Substitutions in a minibinder against a Synergistales FeoA family protein

The binder covers a surface of the Synergistales FeoA family protein made up of an exposed strand edge, a largely hydrophobic loop and parts of the neighbouring helices.

Target sequence: MDVSLLRVKDGGWCVIRRMPSGEAALRLEALGLRPGKRIQKISGMPFHGPVTVCVDGRQVAIGHGVAARISVDTNLQGGSEEVCL

Starting 94-residue minibinder: GEEILSEKEFKEWLRRWKEFLEFAEKKGALRIPKNIDLNKKKELVEFIKEVRRKGYLPPPPPESKSGRFVIVHMDGNFDVTRLSDGRYRIIYFN

Predicted starting complex, target first:
């Protein structure tokens, strides 16, 4: 079942299923966030704060509105112990 | 949109923002001006507003020299009002 990135718990792994359209999505895509990519939600911030994810060992902070429109699948195989610094 | 936060929720929200800002500066993604004291609620809120405005486009800001942390924001501004009962109202402008 696909859910918004906002609903992934902190530390949770997920696979991107759909990106929103627009300039922010193009920038995120250039950083490797595209359908099929496995990422880790590092942290969310309540009340319209940014969402930080780890993709390929880099942390990317994503604005709340864009993160809300990223659809992900959290029902995938076991995670990695890779730490994003 | 509008959110009403308890004092505890507002303090936690500020703590999460301060942690984010300090981490981002450590990684070179932004610079916190020396004249801003993140331990003061008003100053922290005003700086959060500035960071949200800057993450915005077009054109994109230059990448950080670190390359390990990149900020991409599309959030609009907000306003915070302390209510007479000690709760906080946050109004988001998008």
């Amino acid at each position: 079942m696909d859910v918004s990135l906002l609903r992934v718990k902190d530390g949770g792994w997920c696979v991107i299923r759909r990106m929103p359209s627009g300039e922010a999505a193009l920038r995120l895509e250039a950083l490797g966030l595209r359908p099929g990519k496995r990422i880790q939600k590092i942290s969310g911030m309540p009340f319209h704060g940014p969402v930080t994810v780890c993709v390929d060992g880099r942390q990317v902070a994503i604005g709340h509105g864009v993160a809300a429109r990223i659809s992900v699948d959290t029902n995938l195989q076991g995670g990695s112990e890779e730490v994003c610094l | 949109g509008e959110e009403i936060l308890s004092e505890k929720e507002f303090k936690e929200w500020l703590r999460r923002w301060k942690e984010f800002l300090e981490f981002a500066e450590k990684k070179g993604a932004l610079r916190i001006p020396k004249n801003i004291d993140l331990n003061k609620k008003k100053e922290l809120v005003e700086f959060i507003k500035e960071v949200r405005r800057k993450g915005y486009l077009p054109p994109p800001p230059p990448e950080s020299k670190s390359g390990r942390f990149v900020i991409v924001h599309m959030d609009g501004n907000f306003d915070v009002t302390r209510l007479s009962d000690g709760r906080y109202r946050i109004i988001y402008f998008n």

Binder residues 68 to 72 form backbone hydrogen bonds along target Gln59 to Gly63, while the binder's first strand and helix cover target Met45, Phe47 and Pro50. All structures and binding outcomes here are predicted, not measured. Each trial modifies the best design so far, called the reference.

In trial 1, with P60A, R68F and F69R, predicted association with the target seems to hold. Binder residues 68 and 70 lose their backbone bonds to the target strand, and Arg69 only grazes it. The contacts do not explain why this is tolerated. The starting design remains the reference.

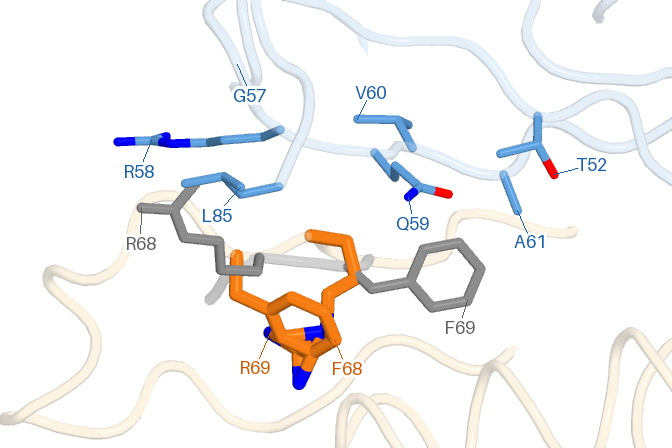
F69R and R68F near target Arg58, Gln59 and Ala61, with old side chains gray, new ones orange and target residues blue. Each close-up shows one of several predicted models, with close polar atoms joined by dashes; only those that persist from model to model count as bonds in the text.

Trial 2 enters W13F, R68E and V72A, and predicted binding improves. Binder Phe13 still rests on target Phe47 but lacks tryptophan's hydrogen bond to Pro46. Binder Glu68 retains the backbone bond to target Gln59, while Ala72 stays against target Leu28 and loses its bond to Gly63. Binder Val70 gains contact with target Arg58. The source of the improvement is unclear, and all three substitutions are kept.

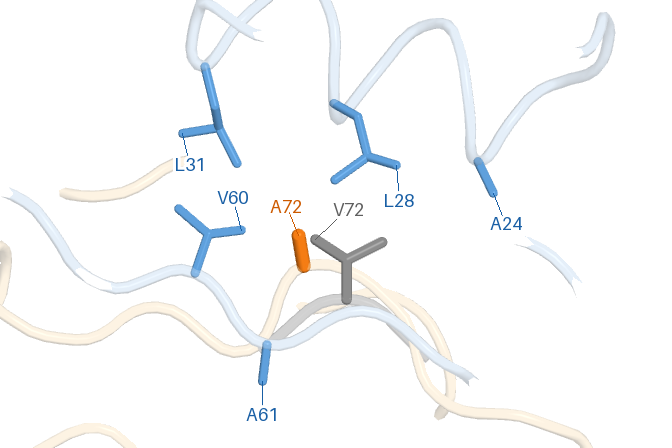
V72A near target Leu28, Leu31 and Ala61.

In trial 3, predicted affinity for the S66K, F69M variant goes up. Binder position 66 has no stable contact before or after, and Met69 lies against target Gln59 without reaching Ala61 as phenylalanine does. A flexible side chain may suit this site, though its effect is not isolated. Both are carried forward.

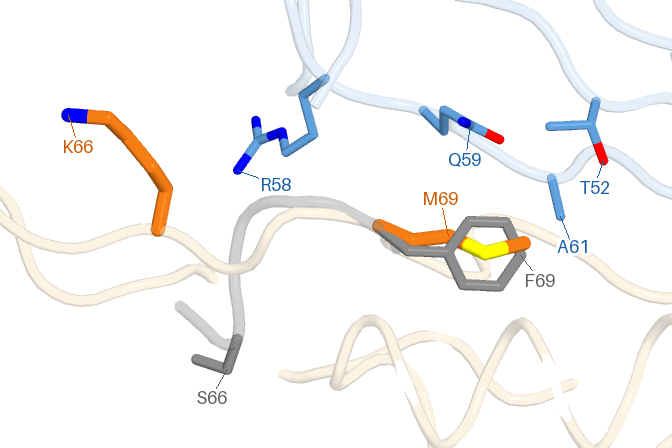
F69M and S66K with target Arg58, Gln59 and Ala61.

The E3L, W17I, E68W variant of trial 4 is expected to lose much of its affinity and is discarded. It yields no reliable bound structure. In the reference, binder Glu3 touches target Phe47, Trp17 covers target Met45 and Pro50, and Glu68 meets target Gln59 and Leu85, so both the loop and strand contacts may suffer.

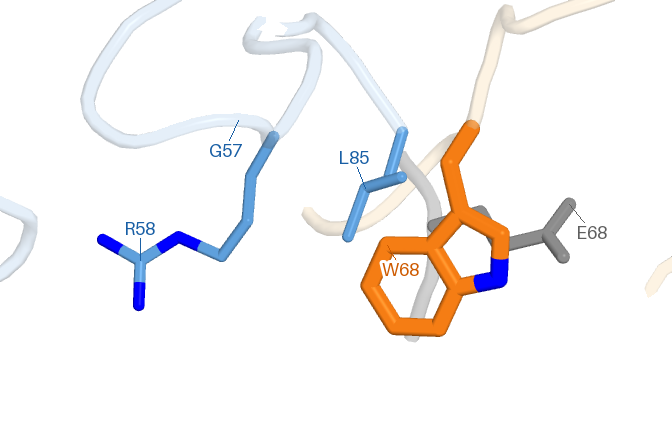
E68W near target Gly57, Arg58 and Leu85.

Should G1S, E68K, M69S and H73L be made, as in trial 5, recognition is predicted to deteriorate. Binder His73 contacts target Ala24 and Val66 and bonds through its backbone to Ala61 and Gly63, whereas Leu73 lies on target Pro50 instead. Binder Lys68 and Ser69 loosen their hold on the strand, and Ser1 only brushes target His48. The reference stands.

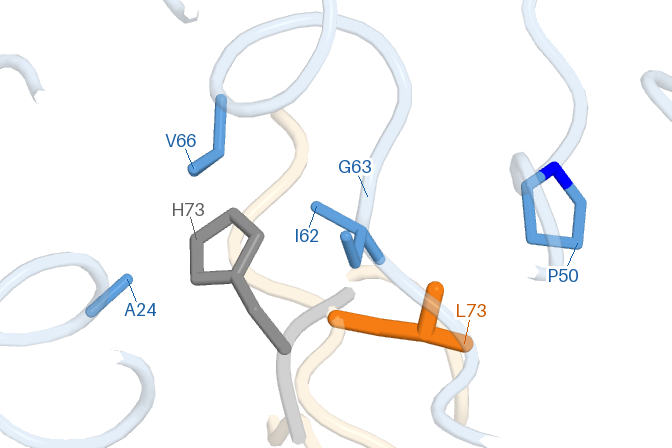
H73L among target Ala24, Pro50 and Val66.

Relative to the reference, R16Y, F23Q, L57N and H73E in trial 6 make the modelled interaction neither stronger nor weaker. Binder Tyr16 trades a hydrogen bond to target Gly44 for contact with Phe47, Gln23 leaves target Gln59, and Glu73 loses the bond to target Ala61. Binder Asn57 makes no lasting contact. New contacts from binder Glu3 and Lys27 to target His48 and Gln59, respectively, may compensate. None is kept.

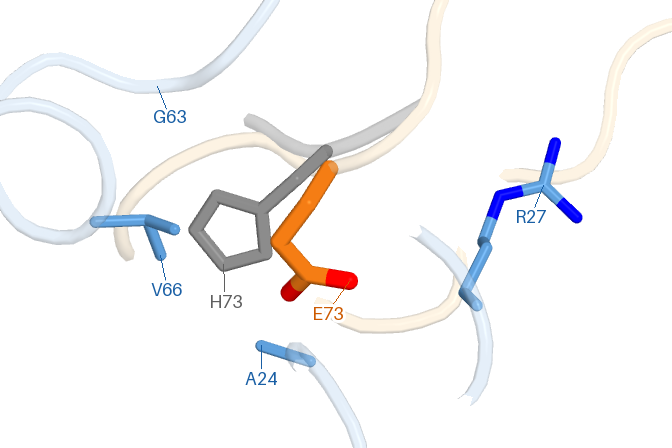
H73E near target Ala24, Arg27 and Val66.

In trial 7, with F13I, F20Y, E68Y and M69Q, predicted association seems to deteriorate sharply, and the set is dropped. No dependable complex emerges. Binder Phe13 and Phe20 normally cover target Phe47, Met45 and Pro50, so removing one ring and adding a hydroxyl to the other could disturb hydrophobic packing, although the changes beside target Gln59 may also matter.

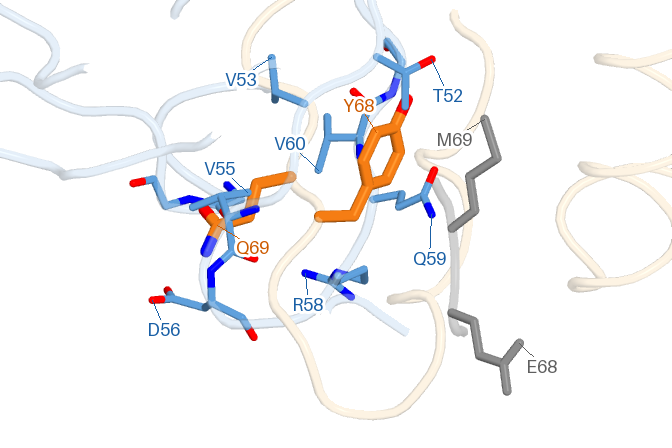
M69Q and E68Y, laid onto the reference pose, near target Arg58, Gln59 and Val60.

Trial 8 enters L57D, M69L and Y92Q, and predicted binding deteriorates. Binder Asp57 has no stable contact, Leu69 adds target Val60, and Gln92 preserves tyrosine's contacts with target Phe47 and His48. Binder loop 64 to 67 gains contacts, but Glu3 and Arg52 release target Phe47 and His48, which may cost more. The reference is unchanged.

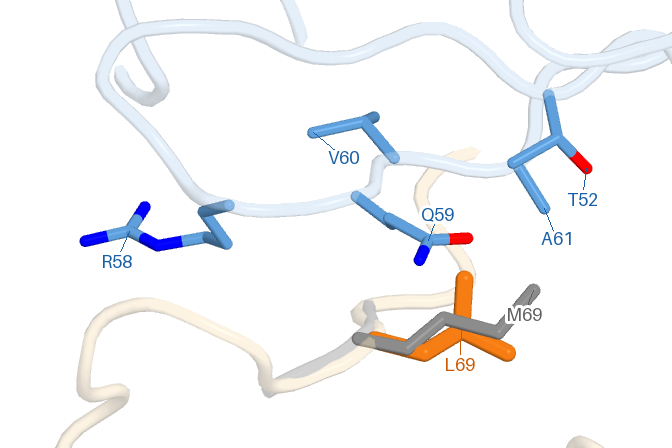
M69L beside target Gln59, Val60 and Ala61.

In trial 9, predicted affinity for the E68K, M69A, V70E variant goes down steeply. The variant cannot be placed reliably and is rejected. All three positions line the target strand, where binder Val70 bonds to target Gln59 and Ala61. Replacing a strand-favoring valine with a charge is a plausible but unisolated cause.

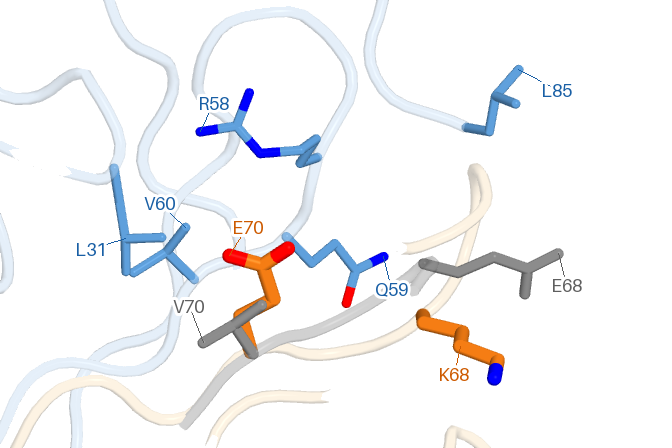
V70E and E68K near target Leu31, Arg58 and Val60.

The H73E variant of trial 10 is expected to lose affinity and is not kept. Binder Glu73 still contacts target Ala24 and Val66 and adds a salt bridge to Arg27, but loses the backbone bond to Ala61. The charge pair apparently does not repay that loss, suggesting that the other substitutions in trial 6 offset a penalty.

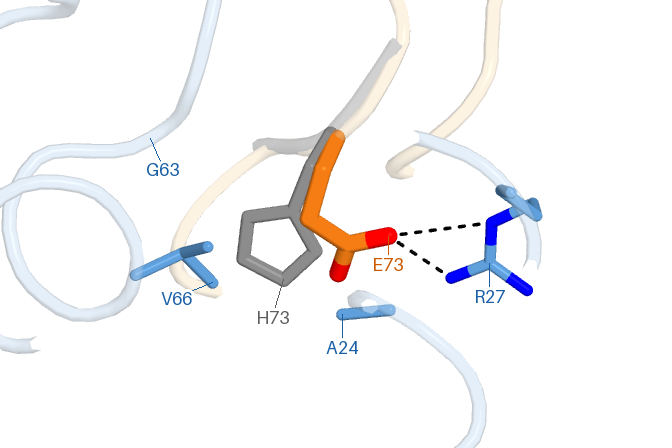
H73E with target Ala24, Arg27, Gly63 and Val66.

Should S64A be made, as in trial 11, recognition is predicted to improve. Binder Ser64 has no stable contact, and Ala64 only brushes target Arg58. So faint a contact explains little, and removing the hydroxyl may instead alter the loop's preferred shape. S64A joins the reference.

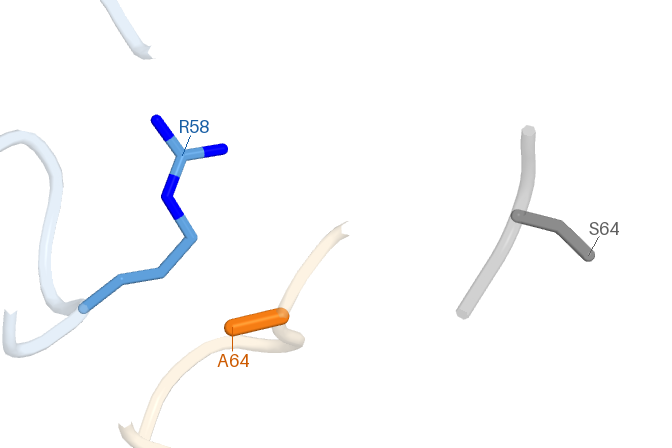
S64A near target Arg58, with the earlier binder laid onto the new pose.

Relative to the reference, R31E, I36V and H73E in trial 12 make the modelled interaction weaker. Binder positions 31 and 36 remain without stable contacts, while Glu73 again loses the bond to target Ala61. Despite new contacts with target His48 and Leu31, the result resembles H73E alone, and the set is discarded.

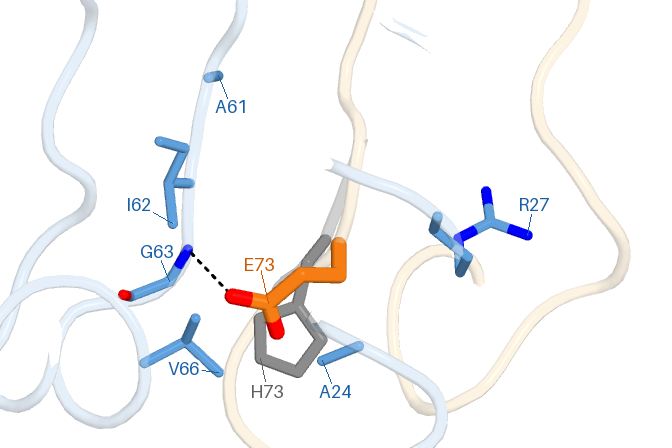
H73E near target Arg27, Ala61 and Gly63.

In trial 13, with L5W, F20V and M74Y, predicted association seems to deteriorate greatly. No trustworthy complex results, and the reference stands. Binder Leu5 normally meets target Phe47, while Phe20 and Met74 share target Pro50. Enlarging two side chains and shrinking another probably spoils the fit around this loop.

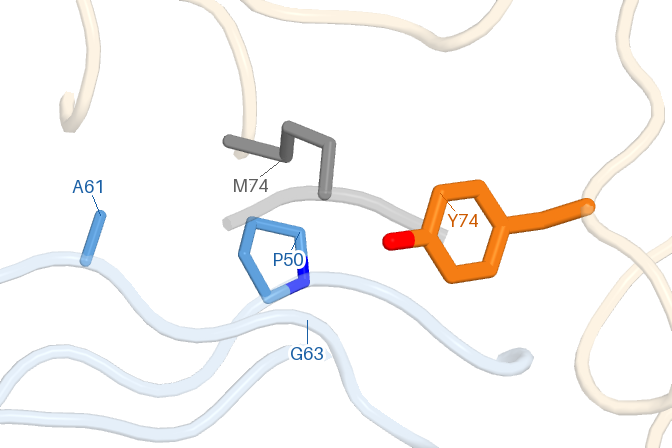
M74Y, laid onto the reference pose, near target Pro50, Ala61 and Gly63.

Trial 14 enters L57I and A72L, and predicted binding deteriorates severely. Binder residue 57 leaves target Glu23 and only grazes Arg27. Binder Leu72 adds contact with target Arg27 and a bond to Gly63, but neighbouring His73 loses its bond to target Ala61. Extra bulk at position 72 may displace the backbone. Neither is kept.

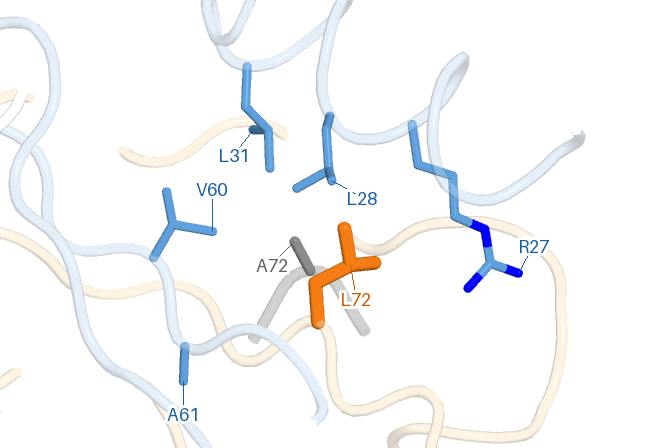
A72L near target Arg27, Leu28 and Leu31.

In trial 15, predicted affinity for the P58Y, D75T variant goes far down, and both are dropped. Binder Tyr58 loses proline's packing and backbone hydrogen bond with target Arg27. Binder Thr75 lacks aspartate's bonds to the backbone of target His64 and Gly65, at a helix start well suited to a carboxylate. Binder His73 also releases target Ala61.

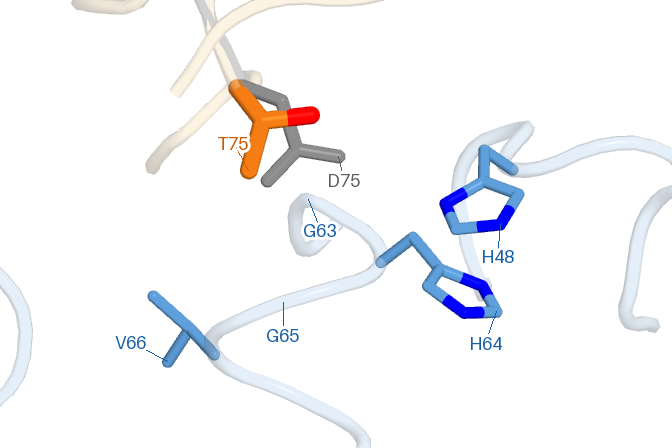
D75T near target Gly63, His64 and Gly65.

The F20W, P61Q, G67F, D75T variant of trial 16 is expected to lose affinity heavily. Binder Trp20 and Gln61 gain hydrogen bonds to target Thr52 and Ala30, respectively. However, binder Phe67 loses glycine's backbone bond to target Gly57, Thr75 again misses the helix bonds, and binder Glu9 and Tyr92 lose contacts with target Phe47. These losses may outweigh the gains, and the reference stands.

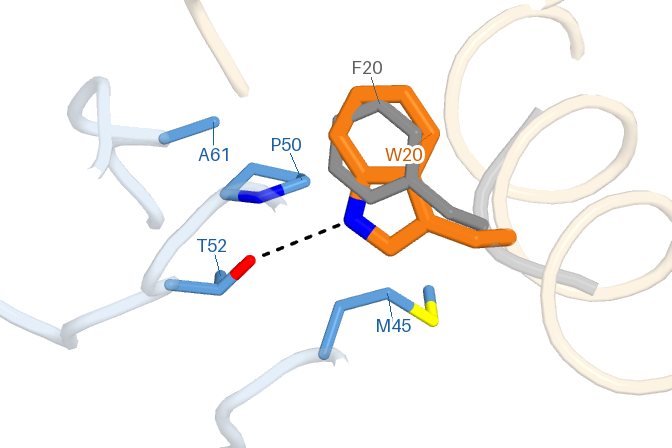
F20W among target Met45, Pro50, Thr52 and Ala61.

Should E9D, K11Q, K41P and L57N be made, as in trial 17, recognition is predicted to improve. Binder Asp9 stays on target Phe47, and binder positions 11 and 41 make no stable contact. Binder Asn57 exchanges packing against target Glu23 for a hydrogen bond to Arg27, while Pro61 gains target Leu31. A polar residue may suit this charged patch, though Asn57 forms no such bond in trial 6. All four are kept.

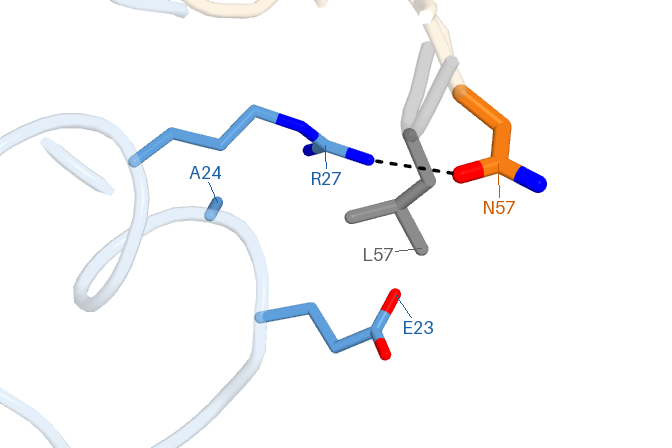
L57N near target Glu23, Ala24 and Arg27.

Relative to the reference, V70F in trial 18 makes the modelled interaction much weaker, and it is rejected. Binder Phe70 retains its backbone bonds and contact with target Leu31, but meets Arg58 in place of Val60. Binder His73 loses its bond to target Ala61, suggesting that the ring is too large for close strand pairing.

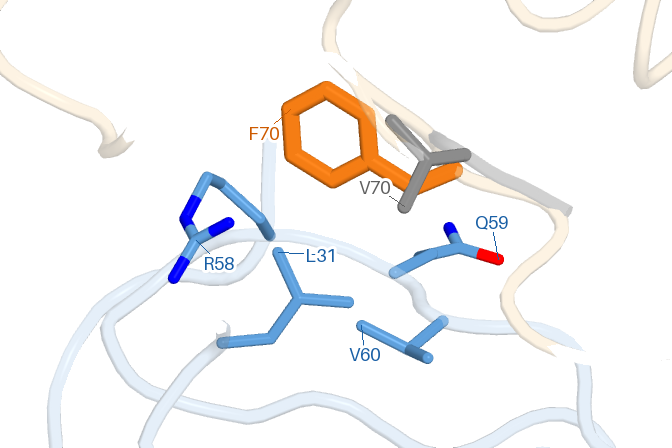
V70F among target Leu31, Arg58 and Val60.

The best design is that of trial 17, with predicted binding far better than at the start. It carries E9D, K11Q, W13F, K41P, L57N, S64A, S66K, R68E, F69M and V72A.

Final sequence: GEEILSEKDFQEFLRRWKEFLEFAEKKGALRIPKNIDLNKPKELVEFIKEVRRKGYNPPPPPEAKKGEMVIAHMDGNFDVTRLSDGRYRIIYFN

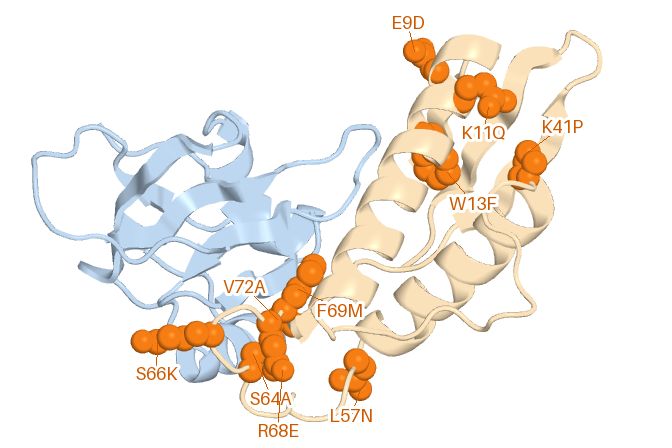
The final complex, with the target pale blue, the binder pale orange and side chains that differ from the start as orange spheres.

Against this target, the predictions favor close backbone pairing of binder residues 67 to 73 with target Gly57 to Gly63. The clearest preferences are compact valine at binder position 70, histidine at 73 and alanine at nearby 64. Combined substitutions give weaker support to binder Gly67, Met69 and a small Ala72. They also favor aromatic binder residues at 13, 17 and 20 over target Met45, Phe47 and Pro50, binder Asp75 at the start of the target helix, and binder Asn57 and Pro58 beside target Arg27.

The predictions disfavor bulk at binder position 70 and probably 72, glutamate at 73, and extensive reshaping of the hydrophobic patch. An added salt bridge or packing contact generally does not offset losing the backbone bond between binder residue 73 and target Ala61.